The target is a YCII-related domain-containing protein from bacteria.

Target sequence: MRIICLLLLGTFLATPGFAQGNSVAGQEEPLPLPTEWETYYVMLIRPGPVVEWQNEALQELMNDHIQYQLRLQADGRAIAAGGVAPDSTAAAPLVGFTLLRASSLEEAKLWAEADPAVAAGRFSAEVRTWYVPAGRLSRRD

Starting nanobody (VHH), numbered sequentially along the chain: QVQLVESGGGLVQAGGSLRLSCAASGSTFSINIIGWYRQAPGKQRELVAAIKRGDRLYYADSVKGRFTLSRDNAKNTVYLQMNSLKPEDTAVYYCNVEGYGRYWGQGTQVTVSS

Folding the sequences together gives this model.
């Protein structure tokens, strides 16, 4: 199924800085426009509603969270996962980011909700759809 | 460790019904999500239905209104009631759990003849 997300490119098919015809003097050759798109899902991880933790319980939960994120990568469901340095001035800073290769938004949300740290409320997860030109992220597939 | 055993598949005519069961055993406290996937020949495995945290239910649009999830906590068993079956529902159905580990059942074949 081909997904065309014209809104993400801001493509009204006419960009002000791009020559509309082929009259350019050839100063710099424009890069080819994408012809195919891939759909990925971003899991955005922030602090969750449960803020009171025993030290040992929190350490175990964080280990379980890390193992879950590693398993997503090992079985090909995630391309990458990592911590994000929090913006100390933000009320709910982003603290993690996982790039998911799911078949649907709902599948990606299911995987996000299954993370032990999300299920326990230590983190909250937001999942958003991300459209990317084909071939940019999948080096072996 | 969690073991999953599906049952209830078979051959049924279009318009008929089947009930799939997924019996879970082992460390069932480690389960955060229970889902049903299906895979038709030549197609990718797809999520069909799931019981999420807080017993919230998800159904794919293609099965909504025809399929119903339920669970029996005393038996650690999840059921997928499939009504008004169509030939397009023909697939191997897999029970899946996700949480502290990821586990799959062996699959049960559902064949809907026209």
């Amino acid at each position: 199924m081909r997904i065309i997300c014209l809104l993400l490119l801001g493509t009204f098919l006419a960009t002000p800085g791009f020559a509309q015809g082929n009259s350019v003097a050839g100063q710099e050759e424009p890069l080819p426009l994408p012809t195919e798109w891939e759909t990925y899902y971003v899991m955005l991880i922030r602090p969750g509603p449960v803020v009171e933790w025993q030290n040992e319980a929190l350490q175990e939960l964080m280990n379980d969270h890390i193992q879950y994120q590693l398993r997503l990568q090992a079985d090909g469901r995630a391309i990458a996962a990592g911590g994000v340095a929090p913006d100390s001035t933000a009320a709910a800073p982003l603290v993690g980011f996982t790039l998911l290769r799911a078949s649907s938004l709902e599948e990606a949300k299911l995987w996000a909700e299954a993370d032990p740290a999300v299920a326990a409320g230590r983190f909250s997860a937001e999942v958003r759809t991300w459209y990317v030109p084909a071939g940019r992220l999948s080096r072996r597939d | 460790q969690v073991q999953l055993v599906e049952s209830g598949g078979g051959l049924v005519q279009a318009g008929g019904s089947l009930r799939l069961s997924c019996a879970a055993s082992g460390s069932t406290f480690s389960i955060n999500i229970i889902g049903w996937y299906r895979q038709a020949p030549g197609k990718q495995r797809e999520l069909v239905a799931a019981i999420k945290r807080g017993d919230r239910l998800y159904y794919a649009d293609s099965v909504k209104g025809r399929f119903t999830l339920s669970r029996d906590n005393a038996k650690n068993t999840v059921y997928l009631q499939m009504n008004s079956l169509k030939p397009e529902d023909t697939a191997v159905y897999y029970c899946n759990v996700e949480g502290y580990g990821r586990y799959w059942g062996q699959g049960t074949q559902v064949t809907v003849s026209s």

All structures and outcomes below are computed predictions, untested by experiment.

## Variant 1: Y100R

The replacement Y100R, in the binder's CDR3, is predicted to stabilize the complex. Tyr100 rests against target Asp64 and Pro116. Arginine gives up Pro116 but forms a salt bridge with Asp64, while its backbone keeps a hydrogen bond to target Arg71. Pairing with the acidic side chain appears to be worth more than the lost packing, and this variant becomes the baseline.

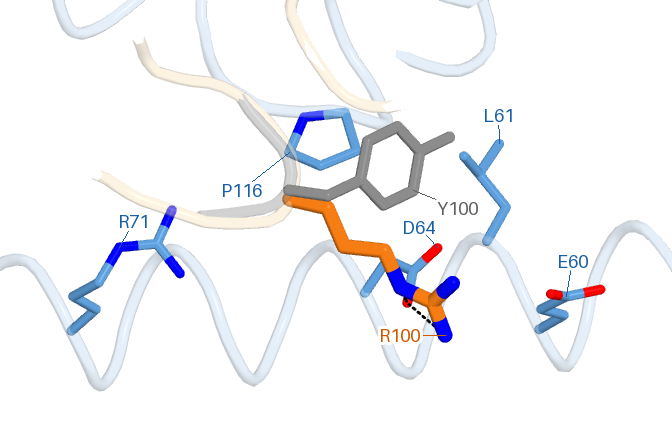
Y100R, with the old side chain in gray, the new one in orange, and target Glu60, Leu61, Asp64, Arg71 and Pro116 in blue. Each close-up shows one of several predicted models, with close polar atoms joined by dashes; the text goes by what most predictions agree on, which may be fewer bonds.

## Variant 2: K52T

With K52T in CDR2, the modelled interaction gets stronger. Lys52 touches target Leu110 and forms a salt bridge with target Glu113, whereas threonine lies against Glu113 and hydrogen-bonds to it. Binder Arg56 gains packing against target Lys109 and Glu113, suggesting that a shorter side chain makes room for it. Some contacts disappear, including the hydrogen bond from binder Tyr37 to target Glu107. K52T is carried forward.

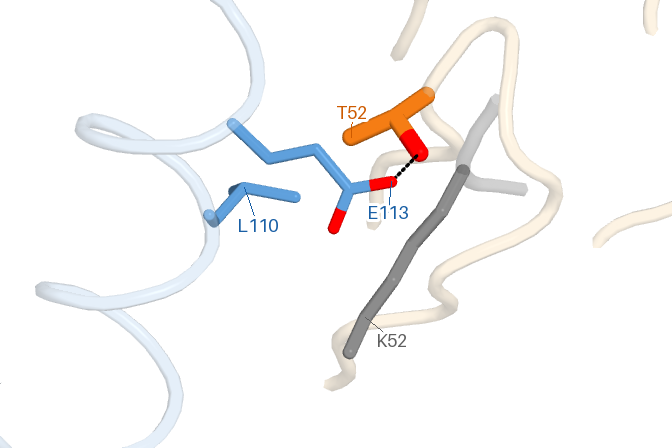
K52T beside target Leu110 and Glu113.

## Variant 3: T52D

T52D, at the same position, is favored by the calculation. The local contacts do not explain this: aspartate stays against target Glu113, but loses the hydrogen bond and brings two negative charges together. The benefit may arise elsewhere, since Tyr37 in the binder's framework now hydrogen-bonds to target Glu107 and Trp111. The baseline now carries Asp52 and Arg100.

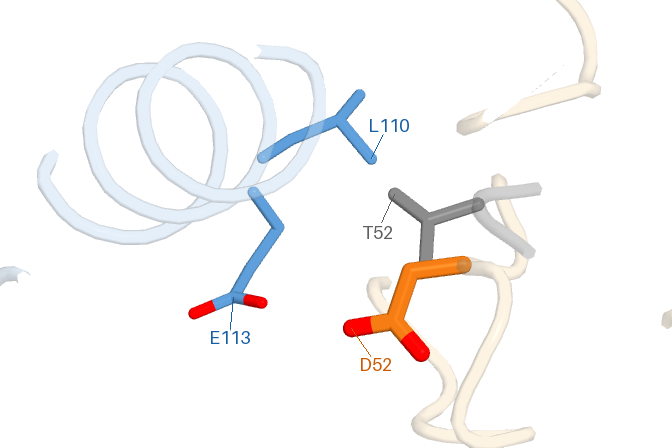
T52D with target Leu110 and Glu113.

## Variant 4: G101D

G101D in CDR3 is predicted to be neutral. Glycine and aspartate both only graze target Arg71, so the added negative charge finds no salt bridge. The baseline is unchanged.

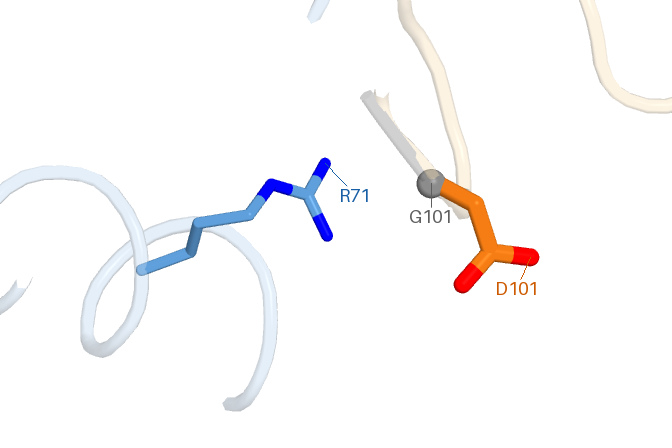
G101D and target Arg71.

## Variant 5: Y58Q

The CDR2 replacement Y58Q is strongly disfavored by the calculation. Tyr58 lies against target Lys109 and Leu110, while glutamine makes only glancing contact with target Glu106. The neighboring binder residue, Tyr59, also loses its backbone hydrogen bond to Glu106. A flexible polar side chain probably cannot cover this helical surface as the aromatic ring does. Tyr58 is retained.

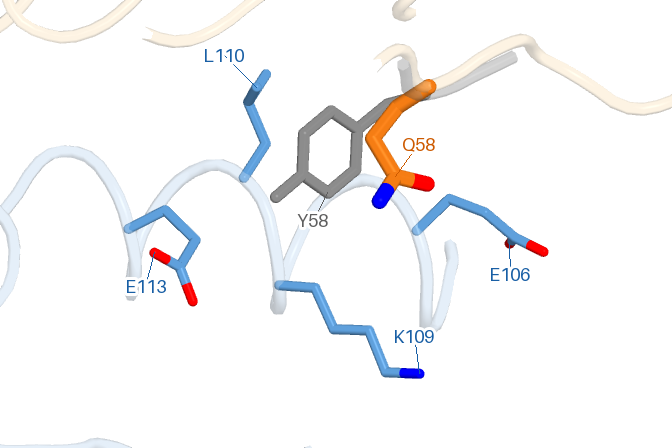
Y58Q among target Glu106, Lys109, Leu110 and Glu113.

## Variant 6: G101P

G101P makes the nanobody much less likely to bind, by the model. Proline has no stable contact with the target, though glycine has very little to begin with. More telling is binder Asn32 in CDR1, which loses its hydrogen bond to the backbone of target Ala114 and its packing against Ala114 and Ala119. Proline's restricted backbone may reshape CDR3 and shift how the binder sits. Gly101 stays.

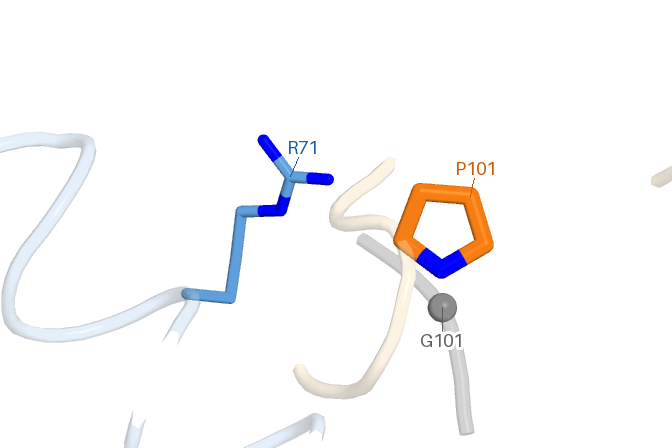
G101P shown with target Arg71.

## Variant 7: Y58L

The modelled interaction gets much weaker with Y58L. Leucine keeps the contact with target Leu110 but exchanges Lys109 for Glu106, and binder Arg56 loses its salt bridge to target Glu113. A new salt bridge from binder Arg100 to target Glu60 does not compensate. Hydrophobic character alone seems insufficient at position 58, and the baseline stands.

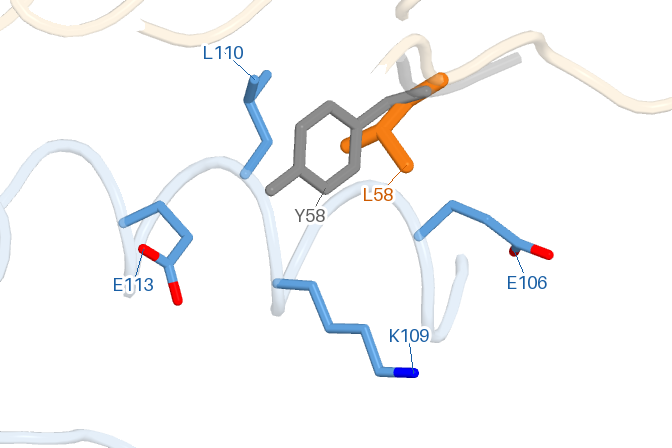
Y58L with target Glu106, Lys109, Leu110 and Glu113.

## Variant 8: Y58D

Y58D is predicted to destabilize the complex severely. Aspartate touches target Glu106 and Leu110 and hydrogen-bonds to the backbone of Glu107, but no longer packs against Lys109. Binder Tyr37 loses its hydrogen bonds to target Glu107 and Trp111. Placing a carboxylate beside these glutamates may add to the cost of removing the ring. The replacement is not kept.

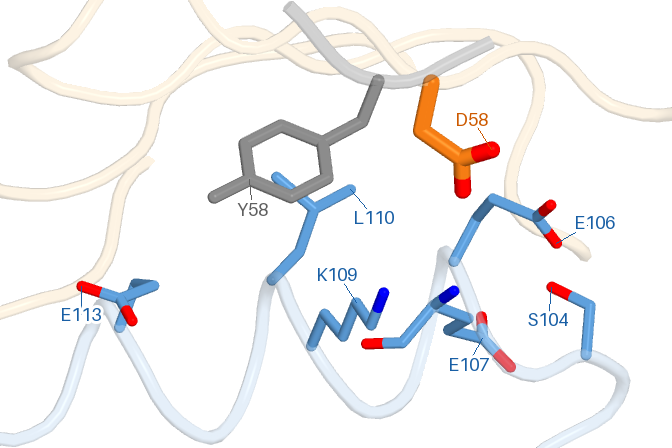
Y58D amid target Ser104, Glu106, Glu107, Lys109, Leu110 and Glu113.

## Variant 9: D52P

The calculation strongly disfavors D52P. Proline contacts target Leu110 instead of Glu113, ending the close approach of like charges, but the backbone hydrogen bond from binder Tyr59 to target Glu106 is lost. A plausible reading is that the rigid residue distorts CDR2, outweighing any electrostatic relief. Asp52 remains in the baseline.

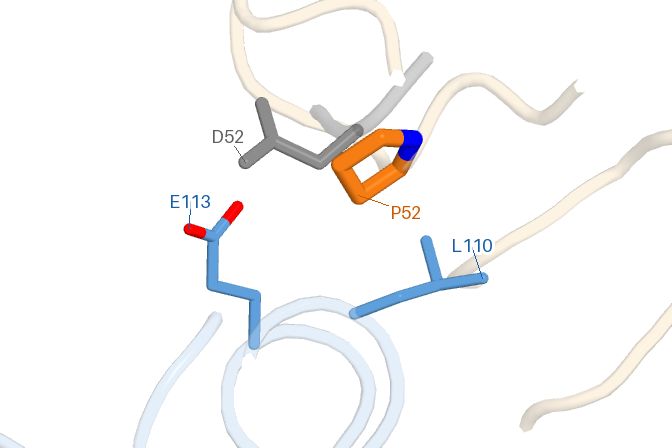
D52P alongside target Leu110 and Glu113.

## Variant 10: Y58A

Y58A is predicted to be highly deleterious. Alanine's methyl group touches target Glu106 and Leu110, but the Lys109 contact is gone. In the binder's framework, Tyr37 loses its hold on target Glu107, and Leu47 its contact with Leu110. The large ring may therefore help seat the surrounding surface, and the baseline keeps it.

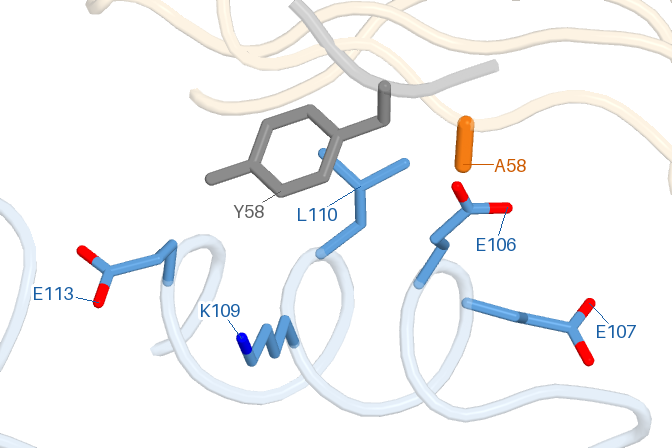
Y58A with target Glu106, Glu107, Lys109, Leu110 and Glu113.

## Variant 11: Y58P

By the model, the Y58P variant is far less likely to bind. Proline rests on target Glu106 in place of Lys109 and Leu110, and binder Tyr59 loses its backbone hydrogen bond. Loss of the aromatic surface, perhaps with strain in the strand, appears to outweigh new contacts made by binder Arg53 and Arg100. The variant is set aside.

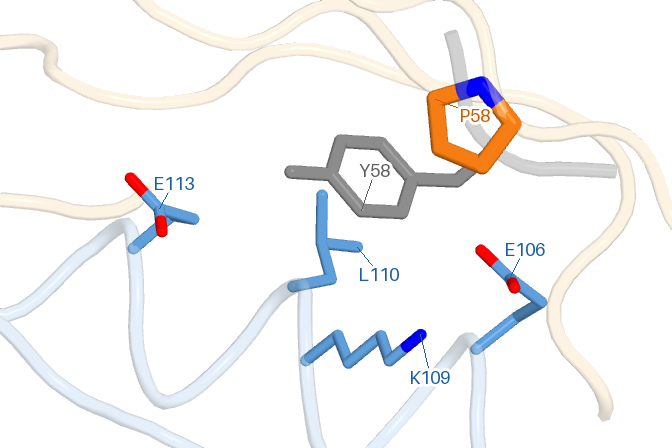
Y58P and target Glu106, Lys109, Leu110 and Glu113.

## Variant 12: G101R

G101R leaves the modelled interaction essentially unchanged. Like glycine, arginine only brushes target Arg71, and a salt bridge gained between binder Arg100 and target Glu60 brings no clear benefit. Position 101 accepts either charge, probably because it lies at the edge of the interface. The baseline keeps glycine.

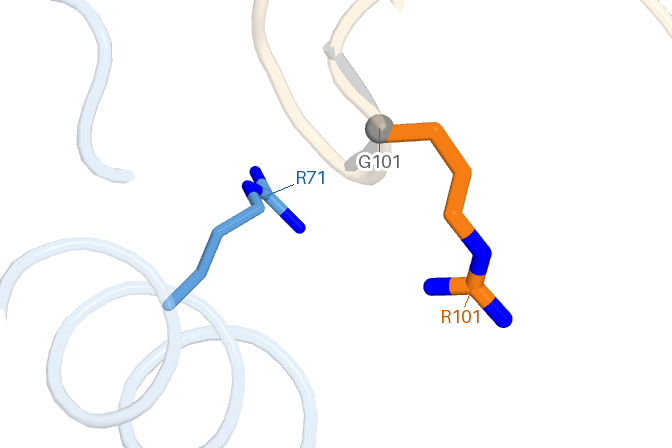
G101R near target Arg71.

## Variant 13: D52N

D52N is predicted to destabilize the complex. Asparagine resembles aspartate in size and lacks its charge, yet scarcely contacts target Glu113. Binder Arg56 now sits near the like-charged target Lys109, and binder Tyr59 loses its backbone hydrogen bond. The charge on Asp52 may help position Arg56 and the rest of CDR2, although these contacts do not establish that. Asp52 is retained.

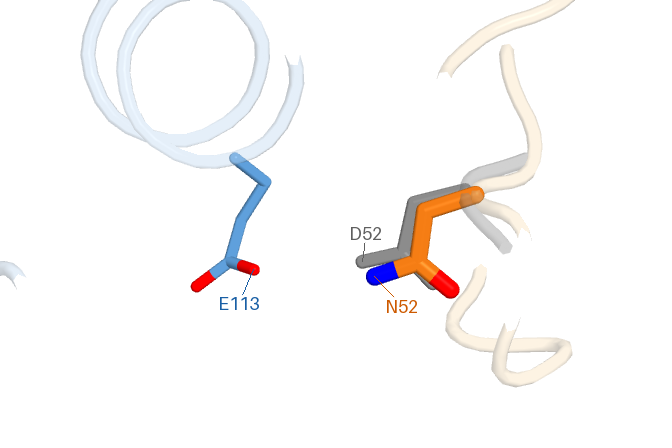
D52N with target Glu113.

## Variant 14: G99N

With G99N in CDR3, the modelled interaction gets weaker. The backbone of Gly99 hydrogen-bonds to target Arg71, which asparagine hardly reaches. Binder Asn32 also loses its contacts with target Ala114 and Ala119. Glycine may permit a loop shape or close approach that asparagine cannot, and it stays in the baseline.

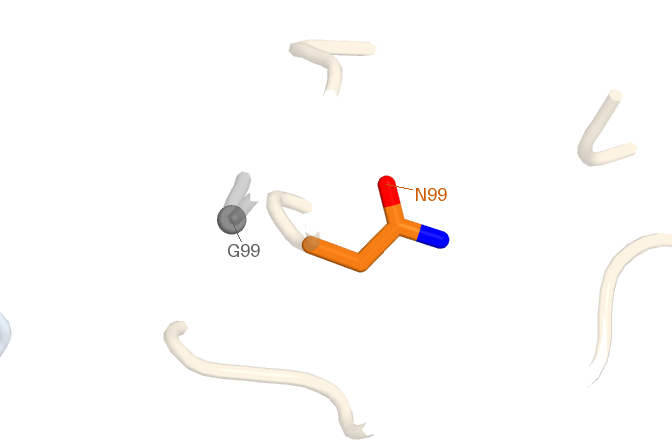
G99N, with the old binder superimposed on the new pose and no target residue near enough to draw.

## Variant 15: Y59E

The CDR2 replacement Y59E is neither favored nor disfavored by the calculation. Tyrosine and glutamate both hydrogen-bond to target Glu106 through their backbone, which probably explains why the exchange matters little. It is not carried forward.

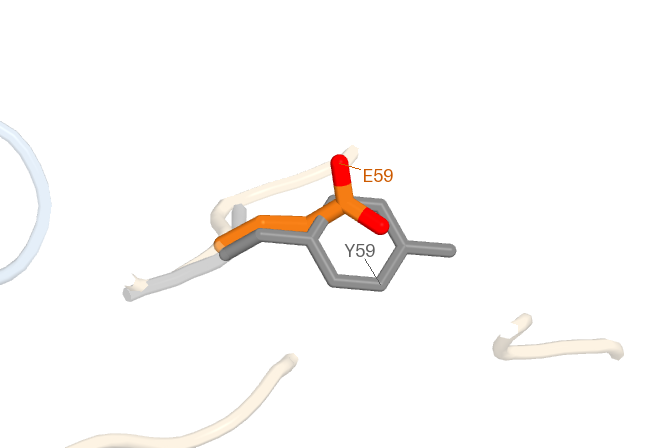
Y59E, with no target residue within drawing distance.

## Final design and target preferences

The best design is variant 3, which carries K52D/Y100R and is strongly favored over the starting nanobody by the calculation. Its interface is predicted with confidence.

Final sequence: QVQLVESGGGLVQAGGSLRLSCAASGSTFSINIIGWYRQAPGKQRELVAAIDRGDRLYYADSVKGRFTLSRDNAKNTVYLQMNSLKPEDTAVYYCNVEGRGRYWGQGTQVTVSS

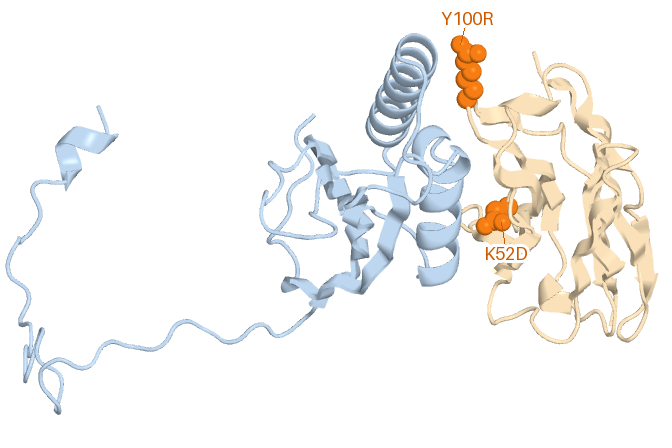
The final complex, with the target in pale blue, the binder in pale orange and the K52D/Y100R side chains as orange spheres.

On the target helix running from Glu106 to Ala114, the predictions favor tyrosine at binder position 58, covering Lys109 and Leu110. At binder position 52 they favor a short polar side chain, with aspartate the best of those tried despite nearby target Glu113. Binder Ile33, Leu47 and Ala50 add nonpolar packing around Leu110, while Asn32, Tyr37 and Arg56 supply polar contacts. These supporting positions are not varied, so their roles are inferred from the structure alone.

In CDR3, the predictions favor arginine at position 100, paired with target Asp64, and glycine at 99, with its backbone bonded to target Arg71. Binder Glu98 and Arg102, also unvaried, extend the charge pairing, the former with target Arg71 and Arg77 and the latter with Asp75. Either charge at 101, or glutamate at 59, is tolerated without predicted gain.

The changes to avoid, by the model, are smaller nonaromatic residues at 58, proline at 52, 58 or 101, and asparagine at 52 or 99.